# A minibinder for single-stranded DNA-binding protein

The target is single-stranded DNA-binding protein.

Target sequence: MNTACLIGLVACLPRPVGADGEVGLLLITQRDPAGDRIDRHRVILSPRHTPDLAEFSPGATVYVEGHLARHGERRRVSVIAHRAWSIAPAPPAPEETPATGTHASPREHRRAGHARRVAIGTARERLIWVRPTTVRPGSAAAATPSPKRPGWRPPSPSQ

Starting binder sequence: QHFEEIFAKLLKEARANGFTEEEMKEFERAFIRFFERLKENGDSPEENIKRMIRVLRIFYDIFLLRRRRRRLRRQ

Predicted structure:
């Protein structure tokens, strides 16, 4: 089995490599969140897997699945992508306006978004995404018992 | 392993590391986008939940790197 899976940041503009419309992508990953150590990985994208290269601009967060192989005349070890998705765009130009900061009092608390299985044990069993909800201490809006929740699971304790 | 517990724990860790509300939204949007792509791949919900759990820590670590590189560019 020869499988590689990467999540990383695009380091520079993707550029044409080889023939047949292949594109080279350089990903930065962090090996150690406490340290300064980064790794750089070469990824080869084909037009079949990357119809929109604009999503792979520097600073974007991307997910890649593929396999390891030597590529090009220099036979550099690269990830040959079978799937590549941009999952977050490059951050906007640096702006100092997260001034909406954490000034809220009382301490507002976001109930985390989560995946939930529904219709468990049936042919319609599937995942849905439950969007985040902002909850403040003492809010009575969520205290009313809410009926009619098929496949209801106990809520996360993280009110 | 319940995915919801793991995700909630990571969101608490992100707050403790000083993520702003906007950074929290970016992290959640990225993970939702990944989840939507997984639904298109034809694997079972169980396999997709396992994949989400496996990569969740890596997503978080990349978002820490993203914040660090943003700060360094301003300095």
């Amino acid at each position: 089995m020869n499988t590689a899976c990467l999540i990383g940041l695009v380091a520079c503009l993707p550029r044409p490599v080889g023939a047949d419309g292949e594109v080279g992508l350089l990903l930065i990953t962090q090996r150690d969140p406490a340290g300064d150590r980064i790794d750089r990985h070469r990824v080869i994208l084909s037009p079949r897997h990357t119809p929109d290269l604009a999503e792979f601009s520097p600073g974007a967060t991307v997910y890649v699945e593929g396999h390891l192989a030597r590529h090009g005349e220099r036979r550099r070890v690269s990830v040959i992508a079978h799937r590549a998705w941009s999952i977050a765009p490059a951050p906007p130009a640096p702006e100092e306006t997260p001034a909406t900061g954490t000034h809220a009092s009382p301490r507002e608390h976001r109930r985390a978004g989560h995946a939930r299985r529904v219709a468990i044990g049936t042919a319609r069993e599937r995942l849905i995404w439950v969007r985040p909800t902002t909850v403040r201490p003492g809010s009575a809006a969520a205290a009313t018992p809410s009926p009619k929740r098929p496949g209801w699971r106990p809520p996360s304790p993280s009110q | 392993q319940h995915f919801e517990e793991i995700f909630a724990k990571l969101l608490k860790e992100a707050r403790a590391n000083g993520f702003t509300e906007e950074e929290m939204k970016e992290f959640e949007r990225a993970f939702i986008r990944f989840f939507e792509r997984l639904k298109e791949n034809g694997d079972s919900p169980e396999e997709n939940i396992k994949r989400m759990i496996r990569v969740l820590r890596i997503f978080y670590d990349i978002f820490l790197l993203r914040r660090r590189r943003r700060r360094l560019r301003r300095q």

Every structure here, and every effect on binding, is a computed prediction rather than a measurement.

## The binder's second and third helices

What happens when the first trial changes the binder's isoleucine 49 to valine? The substitution is predicted to be neutral, so the starting design remains the incumbent. Ile49, in helix 3, rests against the target's Leu127, whereas the shorter valine finds no lasting partner and the binder shifts. That hydrophobic contact appears dispensable.

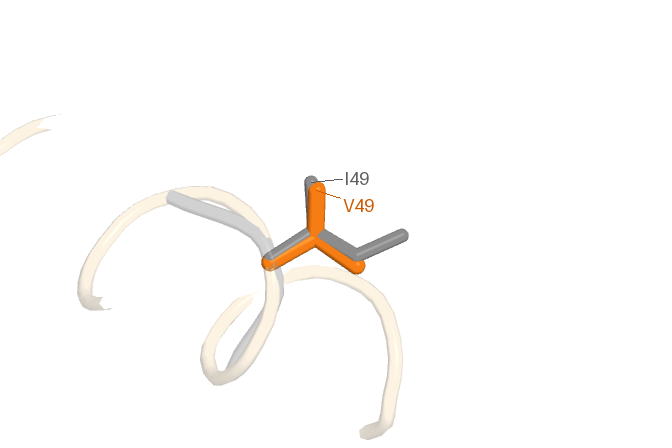
Isoleucine 49 to valine, with the old binder overlaid on the new pose, shows the old side chain in gray and the new in orange, while target residues, blue in the close-ups, are too distant to appear. Throughout, dashed lines are the polar contacts of just the one model drawn; a bond that most other predictions lack is treated as absent in the text.

Does it matter if helix 2 keeps its charge but changes arginine 37 to lysine? The predicted effect is positive, and this variant becomes the incumbent. Lysine still lies against the target's Trp85 but gives up arginine's salt bridge to Glu55. As the pose shifts, binder Asn41 reaches Trp85 and binder Arg68 hydrogen-bonds to the backbone of target Gly35. These gains may outweigh the lost bridge.

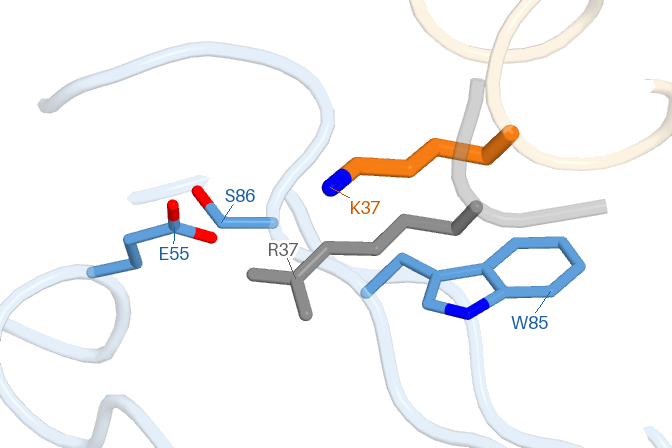
Arginine 37 to lysine is shown with target Glu55, Trp85 and Ser86.

## The end of helix 3 and the binder's tail

How does the binder fare with aspartate 61 to asparagine together with arginine 69 to leucine? The modelled interface improves, and both substitutions are carried forward. Asp61 only grazes the target's Gln30 and Pro33, while the uncharged asparagine settles against Pro33. In the binder's strand, Arg69 skims target Leu9 and Ile28, but leucine nestles among Pro91, Ala93, Ala115 and Leu127, nonpolar surroundings that plausibly suit it. The binder moves, and its Arg68 gains hydrogen bonds to target Gln30 and the Gly113 backbone. Neither substitution can be credited alone.

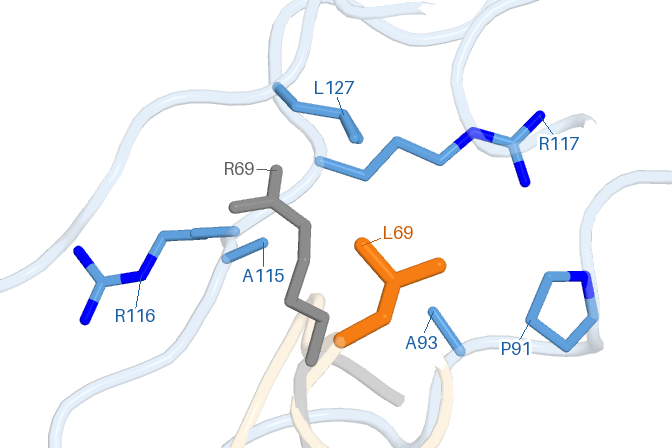
Arginine 69 to leucine, with the old binder overlaid on the new pose, is shown with target Pro91, Ala93, Ala115, Arg116, Arg117 and Leu127.

And what of two loop substitutions, glycine 18 to glutamine and arginine 74 to tyrosine? The pair is predicted to be neutral, and the incumbent stays. Neither position holds a steady contact with the target before or after, which probably explains the indifference.

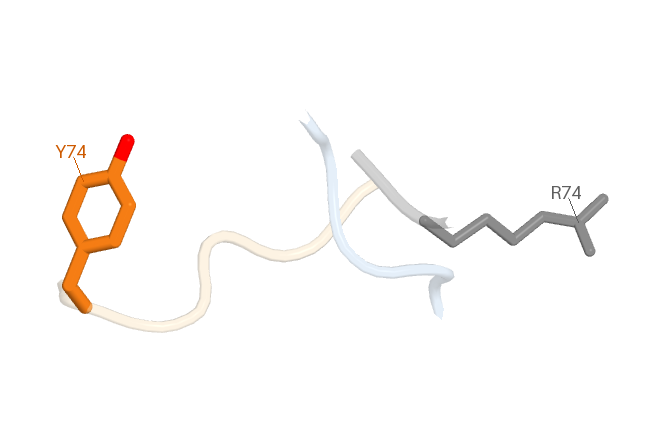
Arginine 74 to tyrosine, with the old binder overlaid on the new pose, has no target residue near enough to draw.

Suppose helix 3 takes arginine 67 to tryptophan and arginine 68 to aspartate? The modelled interface deteriorates, so both are discarded. Position 67 has no stable partner in either form. Arg68, however, forms a salt bridge with the target's Asp36 and hydrogen-bonds to Gln30 and the backbones of Pro33, Gly35 and Gly113. Aspartate retains only a contact with target His114, and the pose shifts. A short acid replacing a long hydrogen-bond donor near Asp36 is the likelier culprit, though the trial does not isolate it.

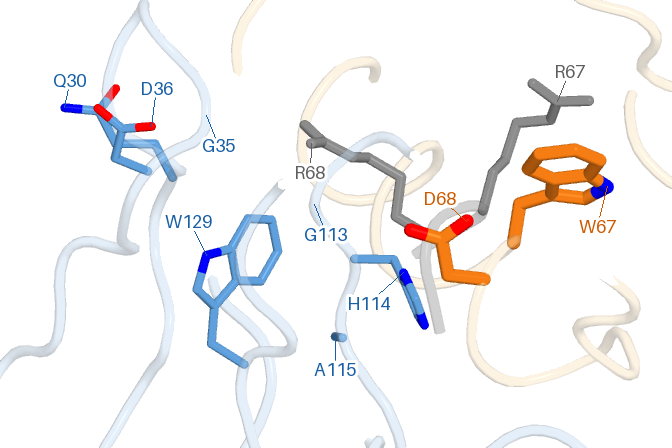
Arginine 68 to aspartate and arginine 67 to tryptophan are shown with target Gln30, Gly35, Asp36, Gly113, His114, Ala115 and Trp129.

What does a charge reversal in the strand, arginine 70 to glutamate, do? It is predicted to be deleterious and is not kept. Arg70 lies against the target's Glu96 and His114, and its backbone pairs with Ala115 and Arg117. Glutamate touches only target Pro91. Although the pairing uses main-chain atoms, the arginine side chain may hold the strand in position to make it.

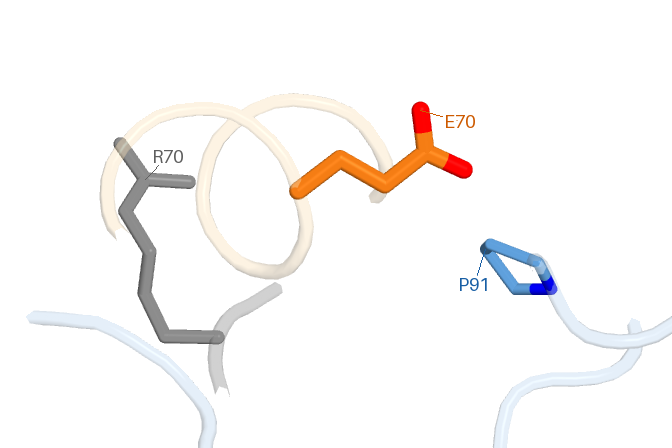
Arginine 70 to glutamate, with the old binder overlaid on the new pose, is shown beside target Pro91.

Farther along the tail, what comes of arginine 73 to histidine? The predicted effect is negative, and the incumbent stands. Arginine merely brushes the target's Glu95, Glu96 and Thr97, whereas histidine packs against Glu96. Yet binder Arg68 loses hydrogen bonds to the backbones of target Pro33 and Ala115. Those losses, or the removal of positive charge near an acidic loop, may cost more than the closer contact brings.

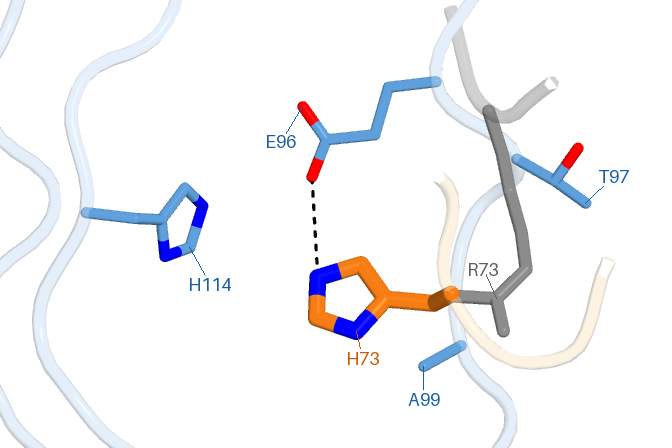
Arginine 73 to histidine, with the old binder overlaid on the new pose, is shown with target Glu96, Thr97, Ala99 and His114.

## The face against the target's strands

What if alanine 30 to leucine is combined with phenylalanine 63 to leucine? The modelled interface deteriorates, and neither is retained. Ala30 hardly reaches the target's Ile87 and Ala88, while Leu30 presses against both and against Thr61. Position 63 loses its faint contact with target Thr61 and Ala88. The binder shifts, separating its Ile62 from target Leu9 and its Arg68 from Gly113. Redistributing bulk may unseat the helices, but either substitution could be responsible.

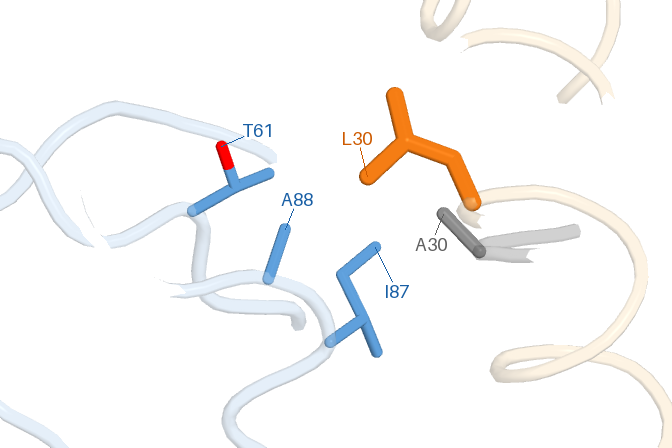
Alanine 30 to leucine is shown with target Thr61, Ile87 and Ala88.

How does helix 3 respond to valine 55 to tryptophan? The substitution is predicted to be deleterious, so valine stays. Valine touches the target's Ile7, and tryptophan extends that contact to Cys5 and Tyr63. Meanwhile binder Arg33 loses its salt bridge with target Glu55 and its contact with Ile87. The large ring perhaps gains local packing at the expense of the neighboring helix.

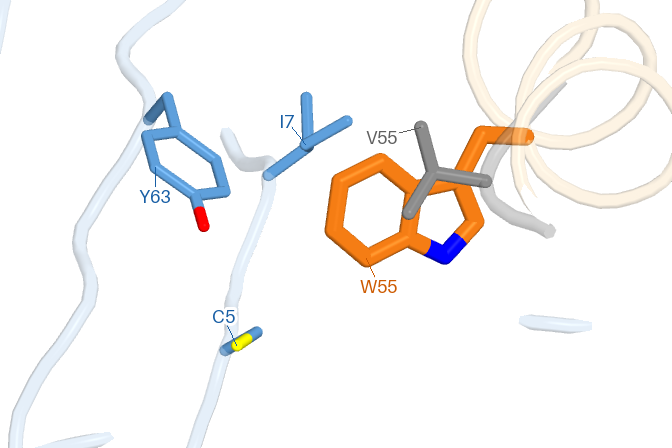
Valine 55 to tryptophan is shown with target Cys5, Ile7 and Tyr63.

What follows from arginine 33 to leucine along with arginine 73 to glutamate? The predicted effect is negative, leaving the incumbent in place. Arg33 bridges to the target's Glu55, hydrogen-bonds to the Ser86 backbone and leans on Ile87, and leucine does none of this. Glu73 only skims target Pro94, in place of arginine's light contact with the adjacent acidic stretch. Both substitutions remove positive charge near target glutamates, so both may contribute.

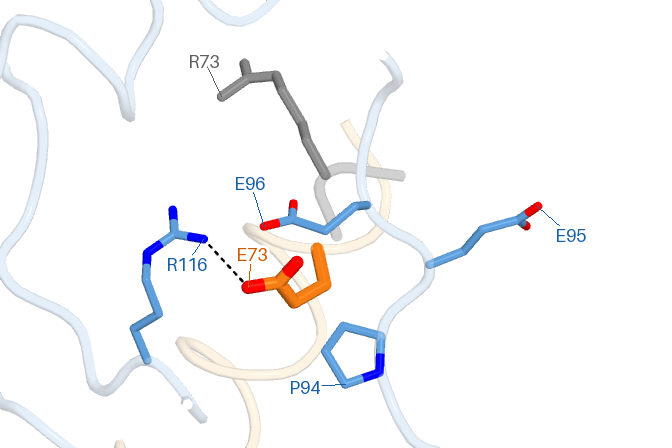
Arginine 73 to glutamate, with the old binder overlaid on the new pose, is shown with target Pro94, Glu95, Glu96 and Arg116.

## Helix 3 and the adjoining strand

What is the effect of isoleucine 62 to asparagine with leucine 72 to alanine? The pair is predicted to be beneficial and yields a new incumbent. Ile62 covers the target's Ile7, Gly8 and Leu9. Asparagine lets go of Leu9 but keeps the others and hydrogen-bonds to target Thr61, giving its polar amide a partner. Position 72 trades side-chain contact with target Glu96 for a backbone hydrogen bond with Arg117, perhaps because a smaller residue lets the chains approach. Either change could supply the gain.

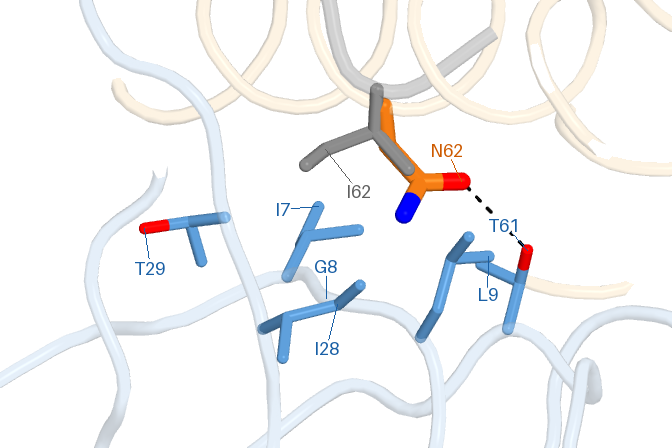
Isoleucine 62 to asparagine is shown with target Ile7, Gly8, Leu9, Ile28, Thr29 and Thr61.

Returning to an earlier position, what about asparagine 61 to arginine? The modelled interface improves, and arginine joins the incumbent. Both side chains rest on the target's Pro33, so the contacts do not explain the difference.

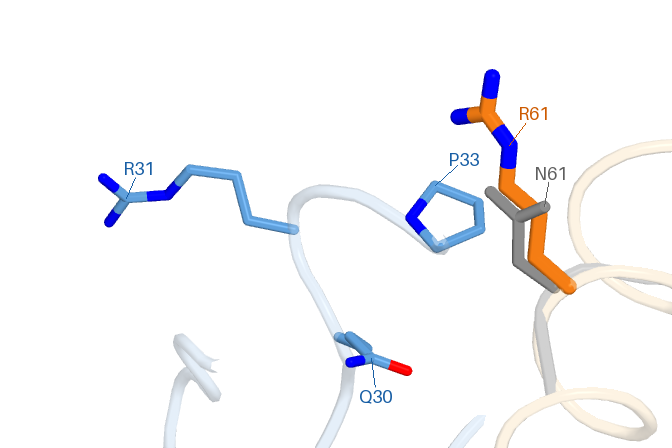
Asparagine 61 to arginine is shown with target Gln30, Arg31 and Pro33.

Where does arginine 68 to isoleucine, paired with arginine 70 to glutamate, leave the binder? The predicted effect is strongly negative, and the pair is dropped. In the incumbent, Arg68 engages the target's Asp36 and the backbones of Gly35 and Gly113, while Arg70 pairs with Ala115 and Arg117. The variant cannot be placed reliably, so its contacts are unknown. Glu70 is already unfavorable alone in an earlier design, and isoleucine, whose side chain cannot hydrogen-bond, may compound the damage.

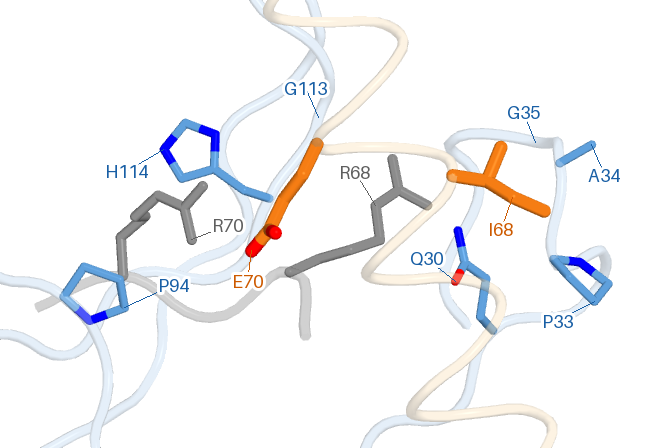
Arginine 68 to isoleucine and arginine 70 to glutamate, with the variant overlaid on the earlier pose, are shown with target Gln30, Pro33, Ala34, Gly35, Pro94, Gly113 and His114.

How do ring side chains behave here, with arginine 66 to histidine and arginine 70 to tryptophan? The modelled interface deteriorates sharply, and the incumbent holds. Arg66 touches the target's Leu9 and Pro91 and hydrogen-bonds to Thr61 and the Pro89 backbone, but the shorter histidine keeps only Pro91. Trp70 also ends up on Pro91, without the backbone pairing, and the pose shifts. Blame cannot be divided, but since tryptophan and glutamate both lose that pairing, position 70 seems to need more than bulk or the absence of negative charge.

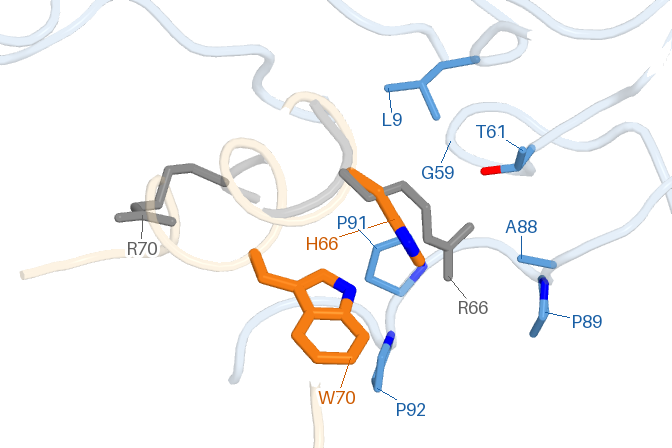
Arginine 66 to histidine and arginine 70 to tryptophan are shown with target Leu9, Gly59, Thr61, Ala88, Pro89, Pro91 and Pro92.

## Side chains along the helices

What changes with aspartate 43 to threonine and leucine 65 to phenylalanine? Predicted binding is essentially unchanged, so neither is adopted. Threonine gives up the binder loop's salt bridge to the target's Arg83. Phenylalanine preserves leucine's contacts with target Leu9, Ile28, Thr29, Gln30 and Trp129 and adds Ile38. A loss and a gain may cancel, or both may be minor.

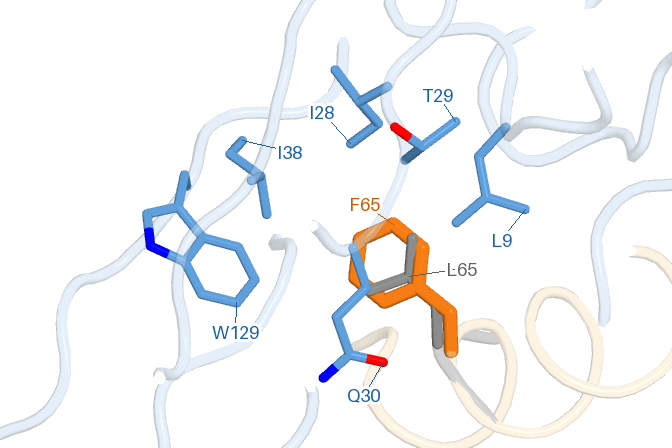
Leucine 65 to phenylalanine is shown with target Leu9, Ile28, Thr29, Gln30, Ile38 and Trp129.

Does it make a difference to change isoleucine 58 to leucine and phenylalanine 59 to leucine? The predicted effect is positive, and the variant becomes the incumbent. Both positions stay on the target's Ile7, with Leu58 adding Cys5 and Leu59 giving up Ile87. Binder Arg54 now reaches target Cys5, and binder Val55 reaches Tyr63, although a few contacts elsewhere lapse. Together the leucines may let helix 3 fit the target's strands more closely.

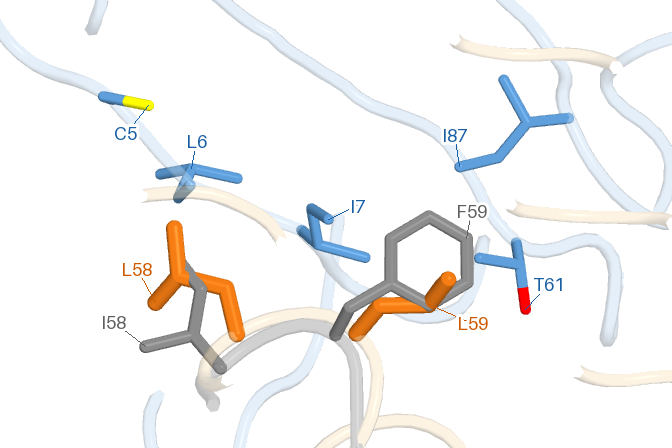
Phenylalanine 59 to leucine and isoleucine 58 to leucine are shown with target Cys5, Leu6, Ile7, Thr61 and Ile87.

And asparagine 41 to glutamine with arginine 51 to histidine? These substitutions are predicted to be neutral, and the incumbent remains. Either amide at position 41 lies against the target's Trp85. Arg51 forms a salt bridge with target Glu65 but sits near the like-charged Arg83, and histidine exchanges both for a hydrogen bond to Tyr63. Binder Arg54 and Val55 lose their contacts, so relief from repulsion may be offset by the losses.

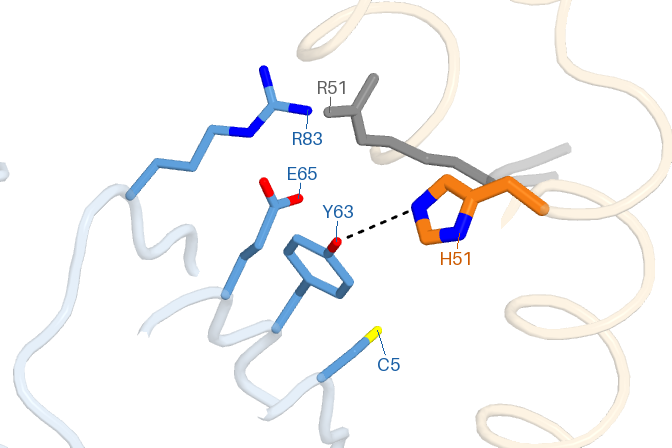
Arginine 51 to histidine is shown with target Cys5, Tyr63, Glu65 and Arg83.

## The interface as a whole

The best design is this incumbent, which differs from the start at Lys37, Leu58, Leu59, Arg61, Asn62, Leu69 and Ala72. Its interface is confidently modelled, and its predicted binding is far better than the starting design's.

Final binder sequence: QHFEEIFAKLLKEARANGFTEEEMKEFERAFIRFFEKLKENGDSPEENIKRMIRVLRLLYRNFLLRRRLRRARRQ

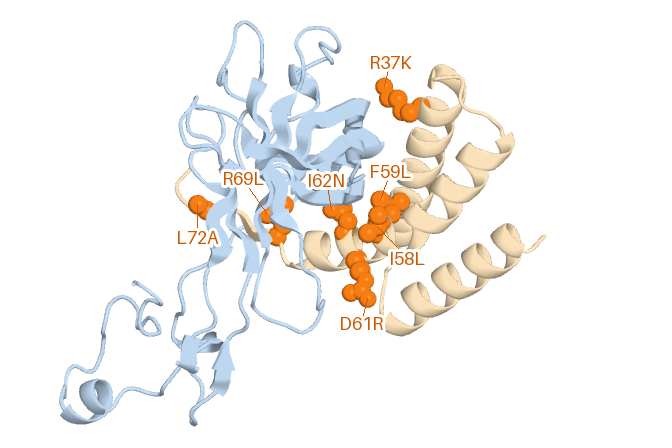
The whole final complex shows the target in pale blue and the binder in pale orange, with side chains that differ from the start as orange spheres.

Across the target's strands, the predictions favor moderately sized hydrophobic side chains, with binder Val55, Leu58 and Leu59 over target Ile7, beside binder Asn62 hydrogen-bonded to target Thr61. Binder Phe34, Lys37, Leu38 and Asn41 cover target Trp85, and binder Arg33 pairs with target Glu55. Binder Leu65 and Leu69 fill nonpolar sites around target Leu9 and Leu127, respectively.

At the target's loops, the predictions favor long, positive hydrogen-bond donors. Binder Arg61 reaches the backbone of target Arg31, binder Arg66 reaches Thr61 and Pro89, and binder Arg68 reaches Asp36 and nearby backbone. Binder Arg70 and a small residue at 72 accompany backbone pairing with target Ala115 and Arg117, with binder Arg73 against the acidic loop.

The predictions disfavor tryptophan at binder position 55, glutamate at 70 and histidine at 73 and, from paired substitutions only, the loss of Arg33, Arg66 or Arg68. Above all, they disfavor added local packing that costs the binder its salt bridges and backbone hydrogen bonds.